Nanobody variants against a formiminotransferase C-terminal subdomain

The target was the formiminotransferase C-terminal subdomain domain-containing protein from Clostridia, possibly a single domain of it.

Target sequence: MLDFEMRYNLILSTDDVRVASYIAKGLVDIWGKEKIWARGIVREALEAQEARILTGIRDVEGVPPLKVLEYVRAVGMRFNVDVVAAEIVGDVSLRAVLSAAEQALMVEKIRPSQIRM

Starting nanobody, numbered sequentially: QVQLVESGGGLVQAGGSLRLSCAASRRTSSPRVMAWFRQAPGKEREFVAKIKLYDLETTYGDSVKGRFTISRDKGKNTVYLQMDSLKPEDTAVYYCAAHLNPFAGDYPGDFDYWGQGTQVTVSS

Modelled complex:
Amino acid sequence: MLDFEMRYNLILSTDDVRVASYIAKGLVDIWGKEKIWARGIVREALEAQEARILTGIRDVEGVPPLKVLEYVRAVGMRFNVDVVAAEIVGDVSLRAVLSAAEQALMVEKIRPSQIRM
Amino acid sequence: QVQLVESGGGLVQAGGSLRLSCAASRRTSSPRVMAWFRQAPGKEREFVAKIKLYDLETTYGDSVKGRFTISRDKGKNTVYLQMDSLKPEDTAVYYCAAHLNPFAGDYPGDFDYWGQGTQVTVSS
């Protein structure tokens, strides 16, 4: 259960803001604006133009970050566009991180007692 | 579609220094990792150094640690390899390599883009 917005931004292998905006709209259409906001932008970094999808996830249990990544990758394939990296801005709950790991690794439950810090 | 251009190679006396540079020329997303590898005649390509361009984390091969420094121009995707205390064993063709996402390790197969190489020769 999360009481705050998770800021999760995806960096695309294109400079075309229209691709980022198209995918961002799809995210909001699928899950609803009450659960996620998303916006396509382009910014310069290291002398290159990068399209990015900015997201704020208000309900990480209803909109798992890994599902957001999977959606962006799937739609991006239609444009021959990959996700090259992502970032989390600000805080993220441990539960959100573990849920993504459980899905990616097909582990039903990673118990907090199994984690070494 | 990343083009890499190396420069700065040449002939230097043992104990000397050289600085190699590599520019990544692309208008879409810059590489997240750039690296140097080297290959001496008859040998396999050896990892020299890598840098993550966005957080500046660096990694070095054991044979060059403490003598070589990889760095990046501020705000740019040009990387440098400062090579100090050079030895004849450092003689090789030095290759710049790049990967678009941050998850490249120390193996040549981890890198999708390669420069043409620049010769470094260290004489006794």

All structures and binding effects described here were inferred by computation, not observed in experiments.

1. Thr28Ile + Ser29Gly + Pro102Ala ranked worse than the starting design. In CDR1, Thr28 had rested against target loop residues Thr14 and Asp15, while Ser29 and CDR3 Pro102 had only grazed the target. The variant could not be placed reliably, and no single mutation could be blamed.

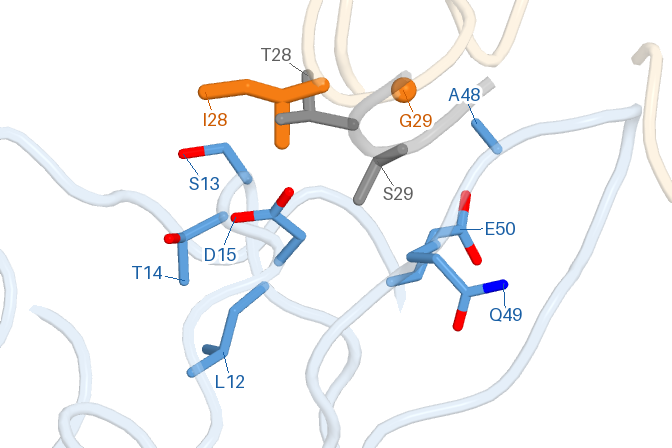
Thr28Ile and Ser29Gly near target Leu12 to Asp15 and Ala48 to Glu50, with old side chains gray, new ones orange and target residues blue. The close-ups each come from a single predicted structure, whose polar contacts are dashed; the text counts only contacts that most of the models share.

2. Asn101Trp reduced predicted binding. CDR3 Asn101 had lain against target Val84. The much larger indole may not have fitted there, although the variant's position was too uncertain to show this.

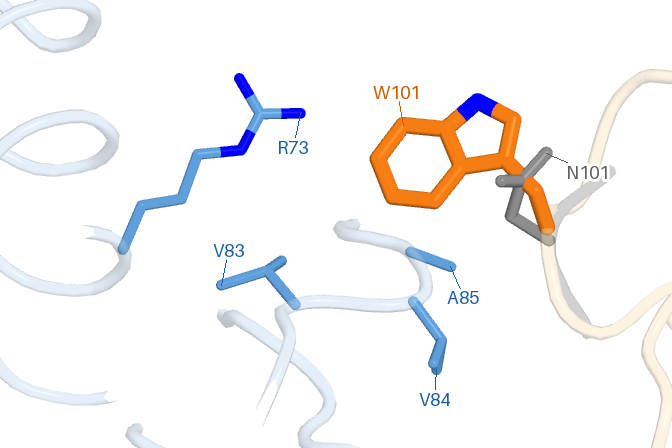
Asn101Trp overlaid on the earlier design's pose, near target Val83, Val84 and Ala85.

3. Arg26Val + Thr28Val outperformed the starting design in silico and became the baseline. In CDR1, Val26 settled against target Ala48, which arginine had only brushed, and Val28 kept the contact with target Thr14 but not Asp15. The Ser30 backbone gained a hydrogen bond to target Glu50 as Tyr54 lost its own, and framework Asn77 met target Leu46. Compact nonpolar side chains plausibly helped seat the loop.

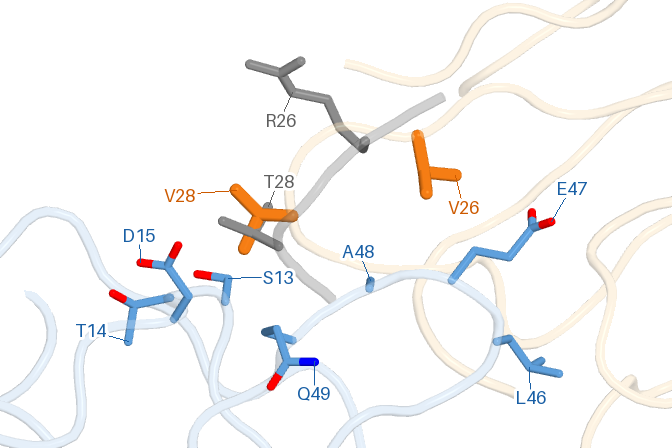
Arg26Val and Thr28Val with target Ser13 to Asp15 and Leu46 to Gln49.

4. Arg32Ala + Tyr54Ile + Asn101Ile ranked far worse, with no dependable binding geometry. CDR1 Arg32 had touched target Ile11 and formed a salt bridge with target Glu50, while CDR2 Tyr54 and Asn101 had contacted target Leu46 and Val84, respectively. Alanine could supply neither arginine's reach nor its charge, a possible cause among the three changes.

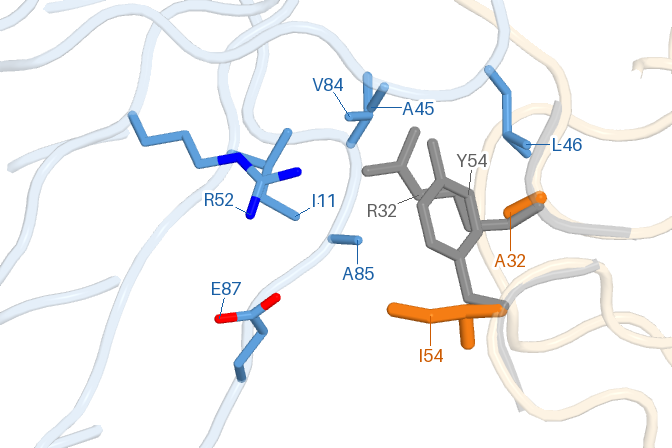
Arg32Ala and Tyr54Ile overlaid on the earlier design's pose, near target Ile11, Ala45, Leu46 and Arg52.

5. Leu100Arg improved predicted binding and was carried forward. CDR3 Leu100 had scarcely reached target Val84, whereas arginine lay against it and formed a salt bridge with target Asp82. A long side chain with a positive tip appeared to suit this pairing of nonpolar and acidic residues. In CDR1, Arg27 and Ser29 gained main-chain hydrogen bonds with the backbone of target Gln49, and Ser29 also bonded to the backbone of target Leu12, though Ser30 lost its bond to target Glu50.

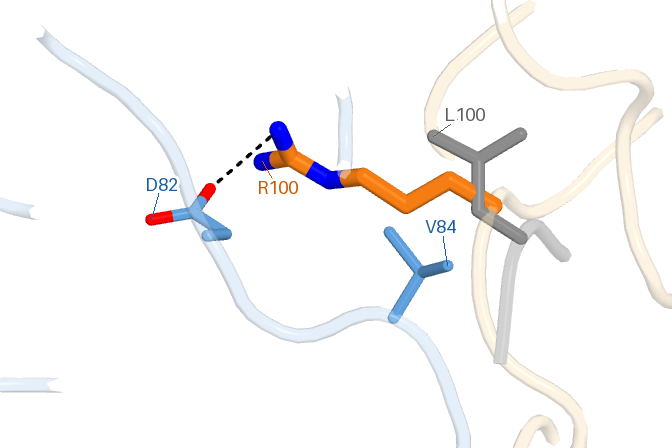
Leu100Arg beside target Asp82 and Val84.

6. Arg32Thr + Arg100Ser underperformed the baseline in silico by a wide margin and could not be positioned with confidence. These short, neutral side chains could not replace the salt bridges to target Glu50 and Asp82, which probably explained the drop.

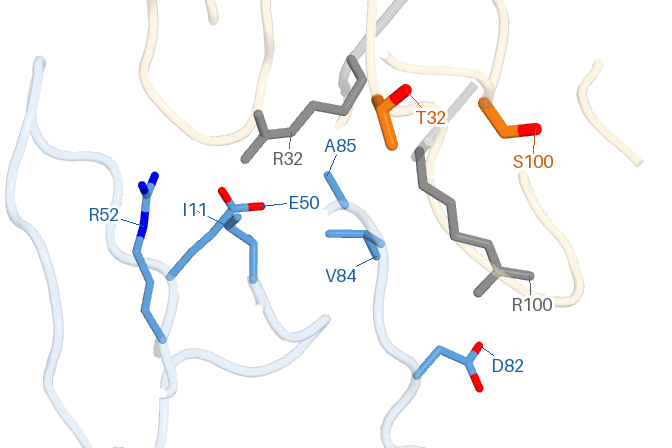
Arg32Thr and Arg100Ser with target Ile11, Glu50, Arg52, Asp82, Val84 and Ala85.

7. Tyr54Phe ranked better and joined the baseline. The ring stayed against target Ala45 and Leu46, while the hydrogen bond to target Glu50, which Tyr54 had by then regained, disappeared. The hydroxyl thus seemed dispensable, though the contacts did not explain why removing it helped.

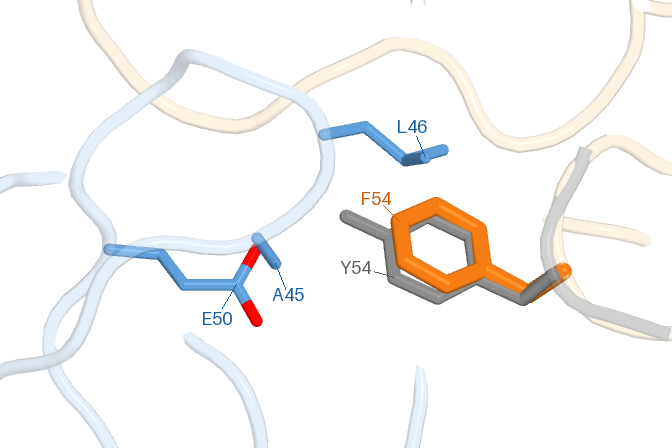
Tyr54Phe next to target Ala45, Leu46 and Glu50.

8. Val26Ser + Phe54Leu + Arg100Glu greatly reduced predicted binding and left the complex poorly defined. Val26 had been marginal in the baseline, but the other mutations removed the ring lying on target Ala45 and Leu46 and reversed the charge facing target Asp82. Repulsion there was plausible but was not tested alone.

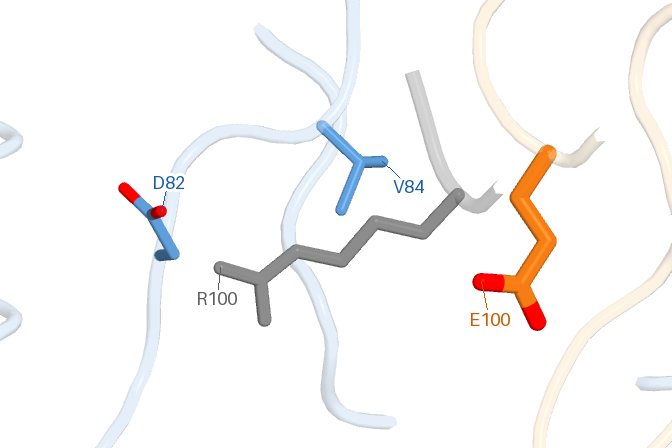
Arg100Glu near target Asp82 and Val84.

9. With Phe54Ile, the design ranked far worse. Isoleucine still reached target Leu46, as Arg32 now did, but lost target Ala45. Ser29 also lost its hydrogen bonds to target Leu12 and Gln49, and Ser30 its bond to target Ala45. Hydrophobicity alone was apparently insufficient, and the flat ring may have helped hold CDR1 in place.

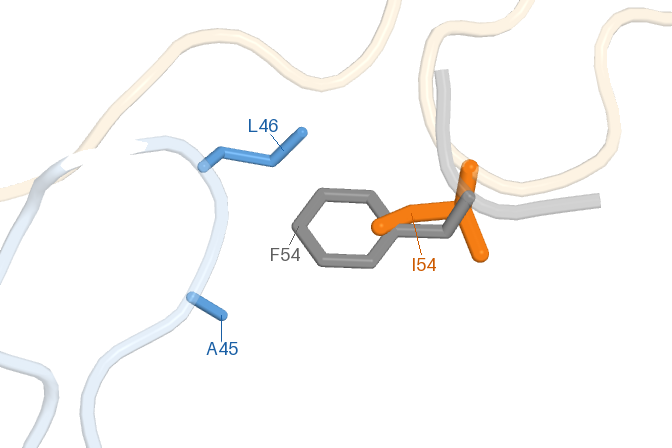
Phe54Ile against target Ala45 and Leu46.

10. Ser30Glu underperformed in silico. Serine had hydrogen-bonded to the backbone of target Ala45 and Leu46. Glutamate made broader contact, bonding to the backbone of target Leu46, Glu47 and Ala48, but brought its negative charge close to target Glu50. Ser29 shifted onto target Ser13 and lost its hydrogen bonds, and Val28 left target Asp15. Repulsion and loop displacement probably outweighed the added contacts.

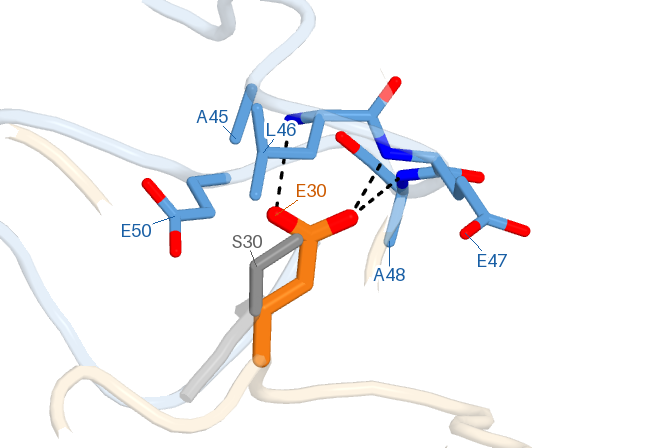
Ser30Glu among target Ala45 to Ala48 and Glu50.

11. Arg27Asn + Ser30Asn + Arg32His ranked far worse, and no reliable complex emerged. Arg27 had bonded to target Gln49 through its main chain, which asparagine could in principle also do, and Ser30 had bonded to the target backbone. Histidine, shorter than arginine and mostly neutral, was a poor substitute for the salt bridge to target Glu50, so it was a likely contributor.

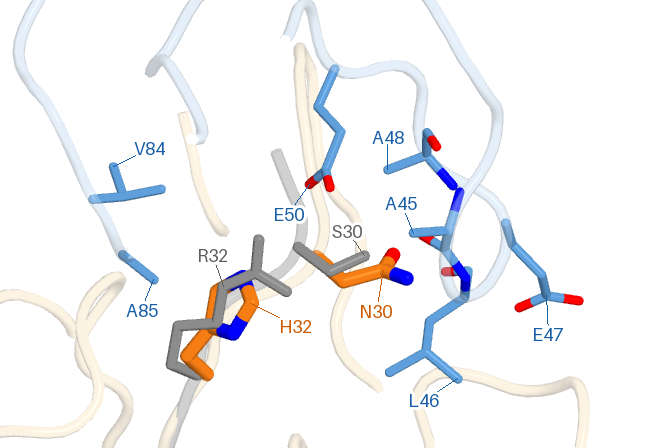
Ser30Asn and Arg32His overlaid on the earlier design's pose, near target Ala45 to Ala48, Glu50, Val84 and Ala85.

12. Predicted binding was reduced by Val26Tyr + Ser30Phe + Arg100Met. Tyr26 gained contact with target Ala48 and a hydrogen bond to the backbone of target Leu46. Phe30 traded serine's hydrogen bonds for packing against target Ala45, Leu46 and Glu50. Met100, however, lost the salt bridge to target Asp82 and only skimmed Val84. Ser29 exchanged its bonds to target Leu12 and Gln49 for one to Glu50, and Arg32 left target Ile11. The new aromatic contacts apparently did not offset these losses.

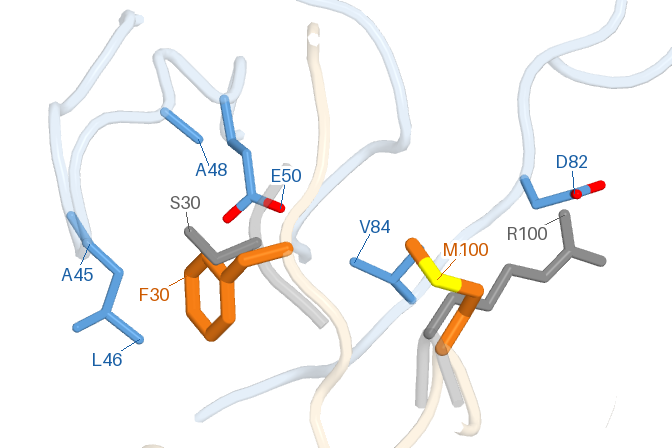
Ser30Phe and Arg100Met with target Ala45, Leu46, Ala48, Glu50, Asp82 and Val84.

13. Arg32Phe ranked far worse and had no trustworthy placement. Arginine had lain against target Ile11 and Ala85 while pairing with target Glu50. A nonpolar ring could not provide that pairing. This single mutation suggested that Arg32 was valuable despite the nearby positive charge of target Arg52.

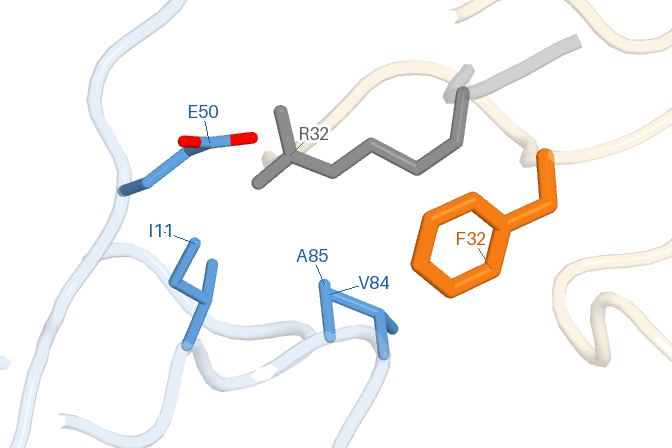
Arg32Phe near target Ile11, Glu50, Val84 and Ala85.

14. Val28Thr + Phe54Arg + Asp110Ser underperformed the baseline in silico. Thr28 made only glancing contacts where valine had rested on target Thr14 and Asp15. Arg54 kept target Leu46 and gained a salt bridge to Glu50 but lost Ala45, and CDR3 position 110 made no lasting contact with either side chain. The hydrogen bonds from Ser29 to target Leu12 and Gln49 and from Ser30 to target Ala45 were lost. The added salt bridge seemingly could not make up for a looser CDR1.

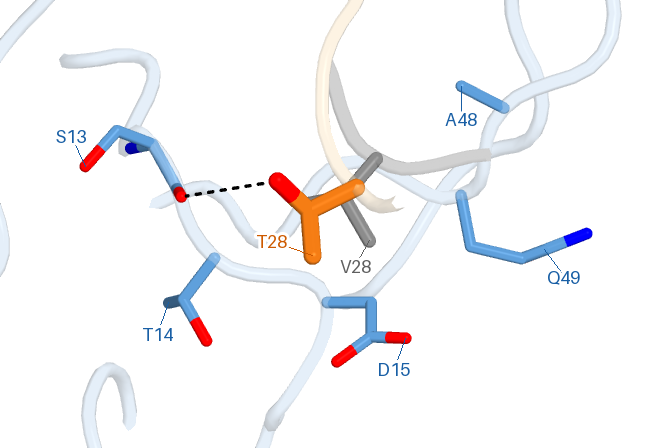
Val28Thr beside target Ser13 to Asp15, Ala48 and Gln49.

15. Asn101Ser left predicted binding essentially unchanged and was not kept. Serine made only faint contact with target Val84, suggesting that asparagine's closer packing had contributed little, even though tryptophan had been disfavored here.

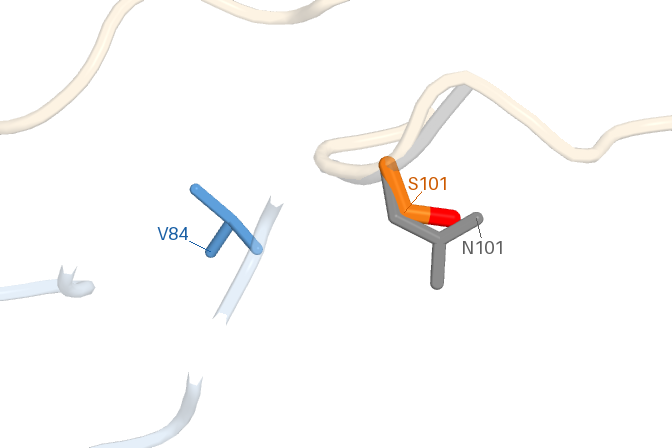
Asn101Ser near target Val84.

16. Ser29Ala + Ser30Tyr + Pro102Val improved predicted binding and became the baseline. Ala29 gave up the hydrogen bond to target Leu12 but kept the main-chain bond with target Gln49. Tyr30 replaced serine's bonds with packing across target Ala45, Leu46 and Glu50, and its backbone bonded to Glu50. Val102 stayed against target Ala85 and gained a main-chain hydrogen bond with target Val84, perhaps because valine has the amide hydrogen that proline lacks. Phe54 lost its contacts with target Ala45 and Leu46, and Asn77 its packing against Leu46. Tyr30 may have taken over that patch, but the gain could not be assigned to one mutation.

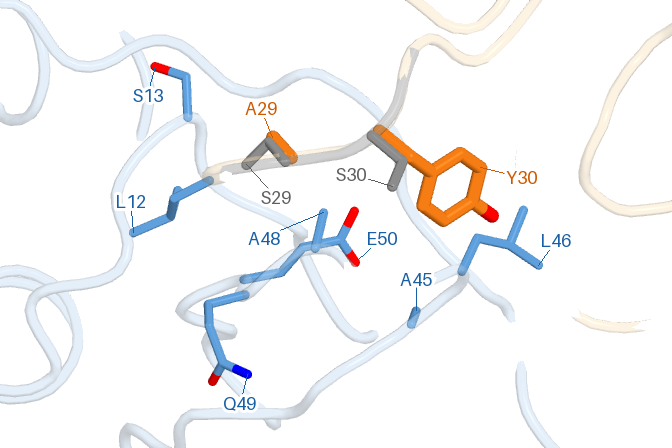
Ser29Ala and Ser30Tyr with target Leu12, Ser13, Ala45, Leu46 and Ala48 to Glu50.

17. Tyr30Leu ranked far worse, and the binder's position became uncertain. Leucine presumably could not span target Ala45, Leu46 and Glu50 as the ring had. Serine had been workable here while Phe54 covered the patch, so the need for a ring may have depended on the surrounding residues.

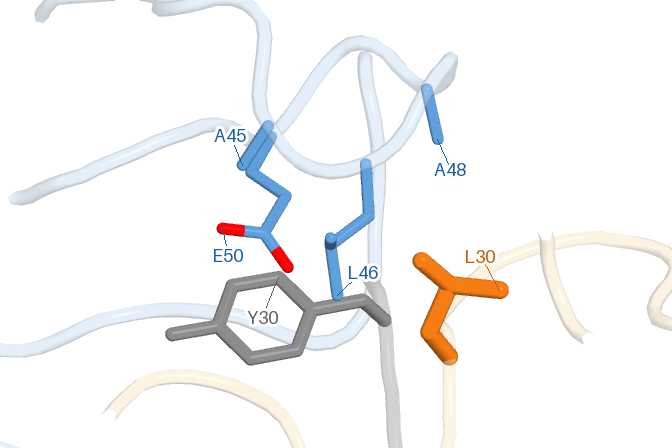
Tyr30Leu near target Ala45, Leu46, Ala48 and Glu50.

The best design was variant 16, which ranked far better than the start and had a confidently predicted interface. It carried Arg26Val + Thr28Val + Ser29Ala + Ser30Tyr + Tyr54Phe + Leu100Arg + Pro102Val.

Final sequence: QVQLVESGGGLVQAGGSLRLSCAASVRVAYPRVMAWFRQAPGKEREFVAKIKLFDLETTYGDSVKGRFTISRDKGKNTVYLQMDSLKPEDTAVYYCAAHRNVFAGDYPGDFDYWGQGTQVTVSS

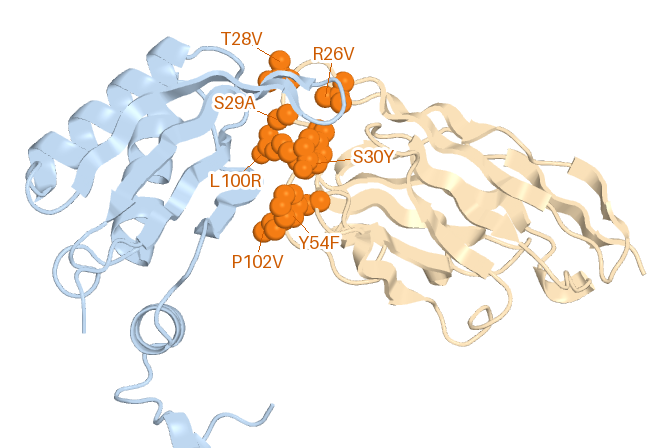
The final complex, with the target pale blue, the binder pale orange and side chains that differ from the start as orange spheres.

The predictions favored arginine at binder positions 32 and 100, each pairing with an acidic target residue (Glu50 and Asp82, respectively) while lying against nonpolar neighbors. They also favored an aromatic ring over target Ala45 and Leu46, supplied first by position 54 and finally by Tyr30. Binder Leu53, Arg72 and Asn77 also contacted target Leu46, and Lys76 lay against target Glu47.

Around these anchors, the preferred design had compact side chains, with Val28 on target Thr14 and Asp15, Ala29 beside target Gln49 and Val102 on target Ala85. Main-chain hydrogen bonds joined binder positions 27 and 29 to target Gln49, and position 102 to target Val84. The predictions argued against replacing either anchoring arginine, exchanging the rings at positions 30 or 54 for branched aliphatic side chains, placing an acid at position 30 beside target Glu50, or putting tryptophan at position 101.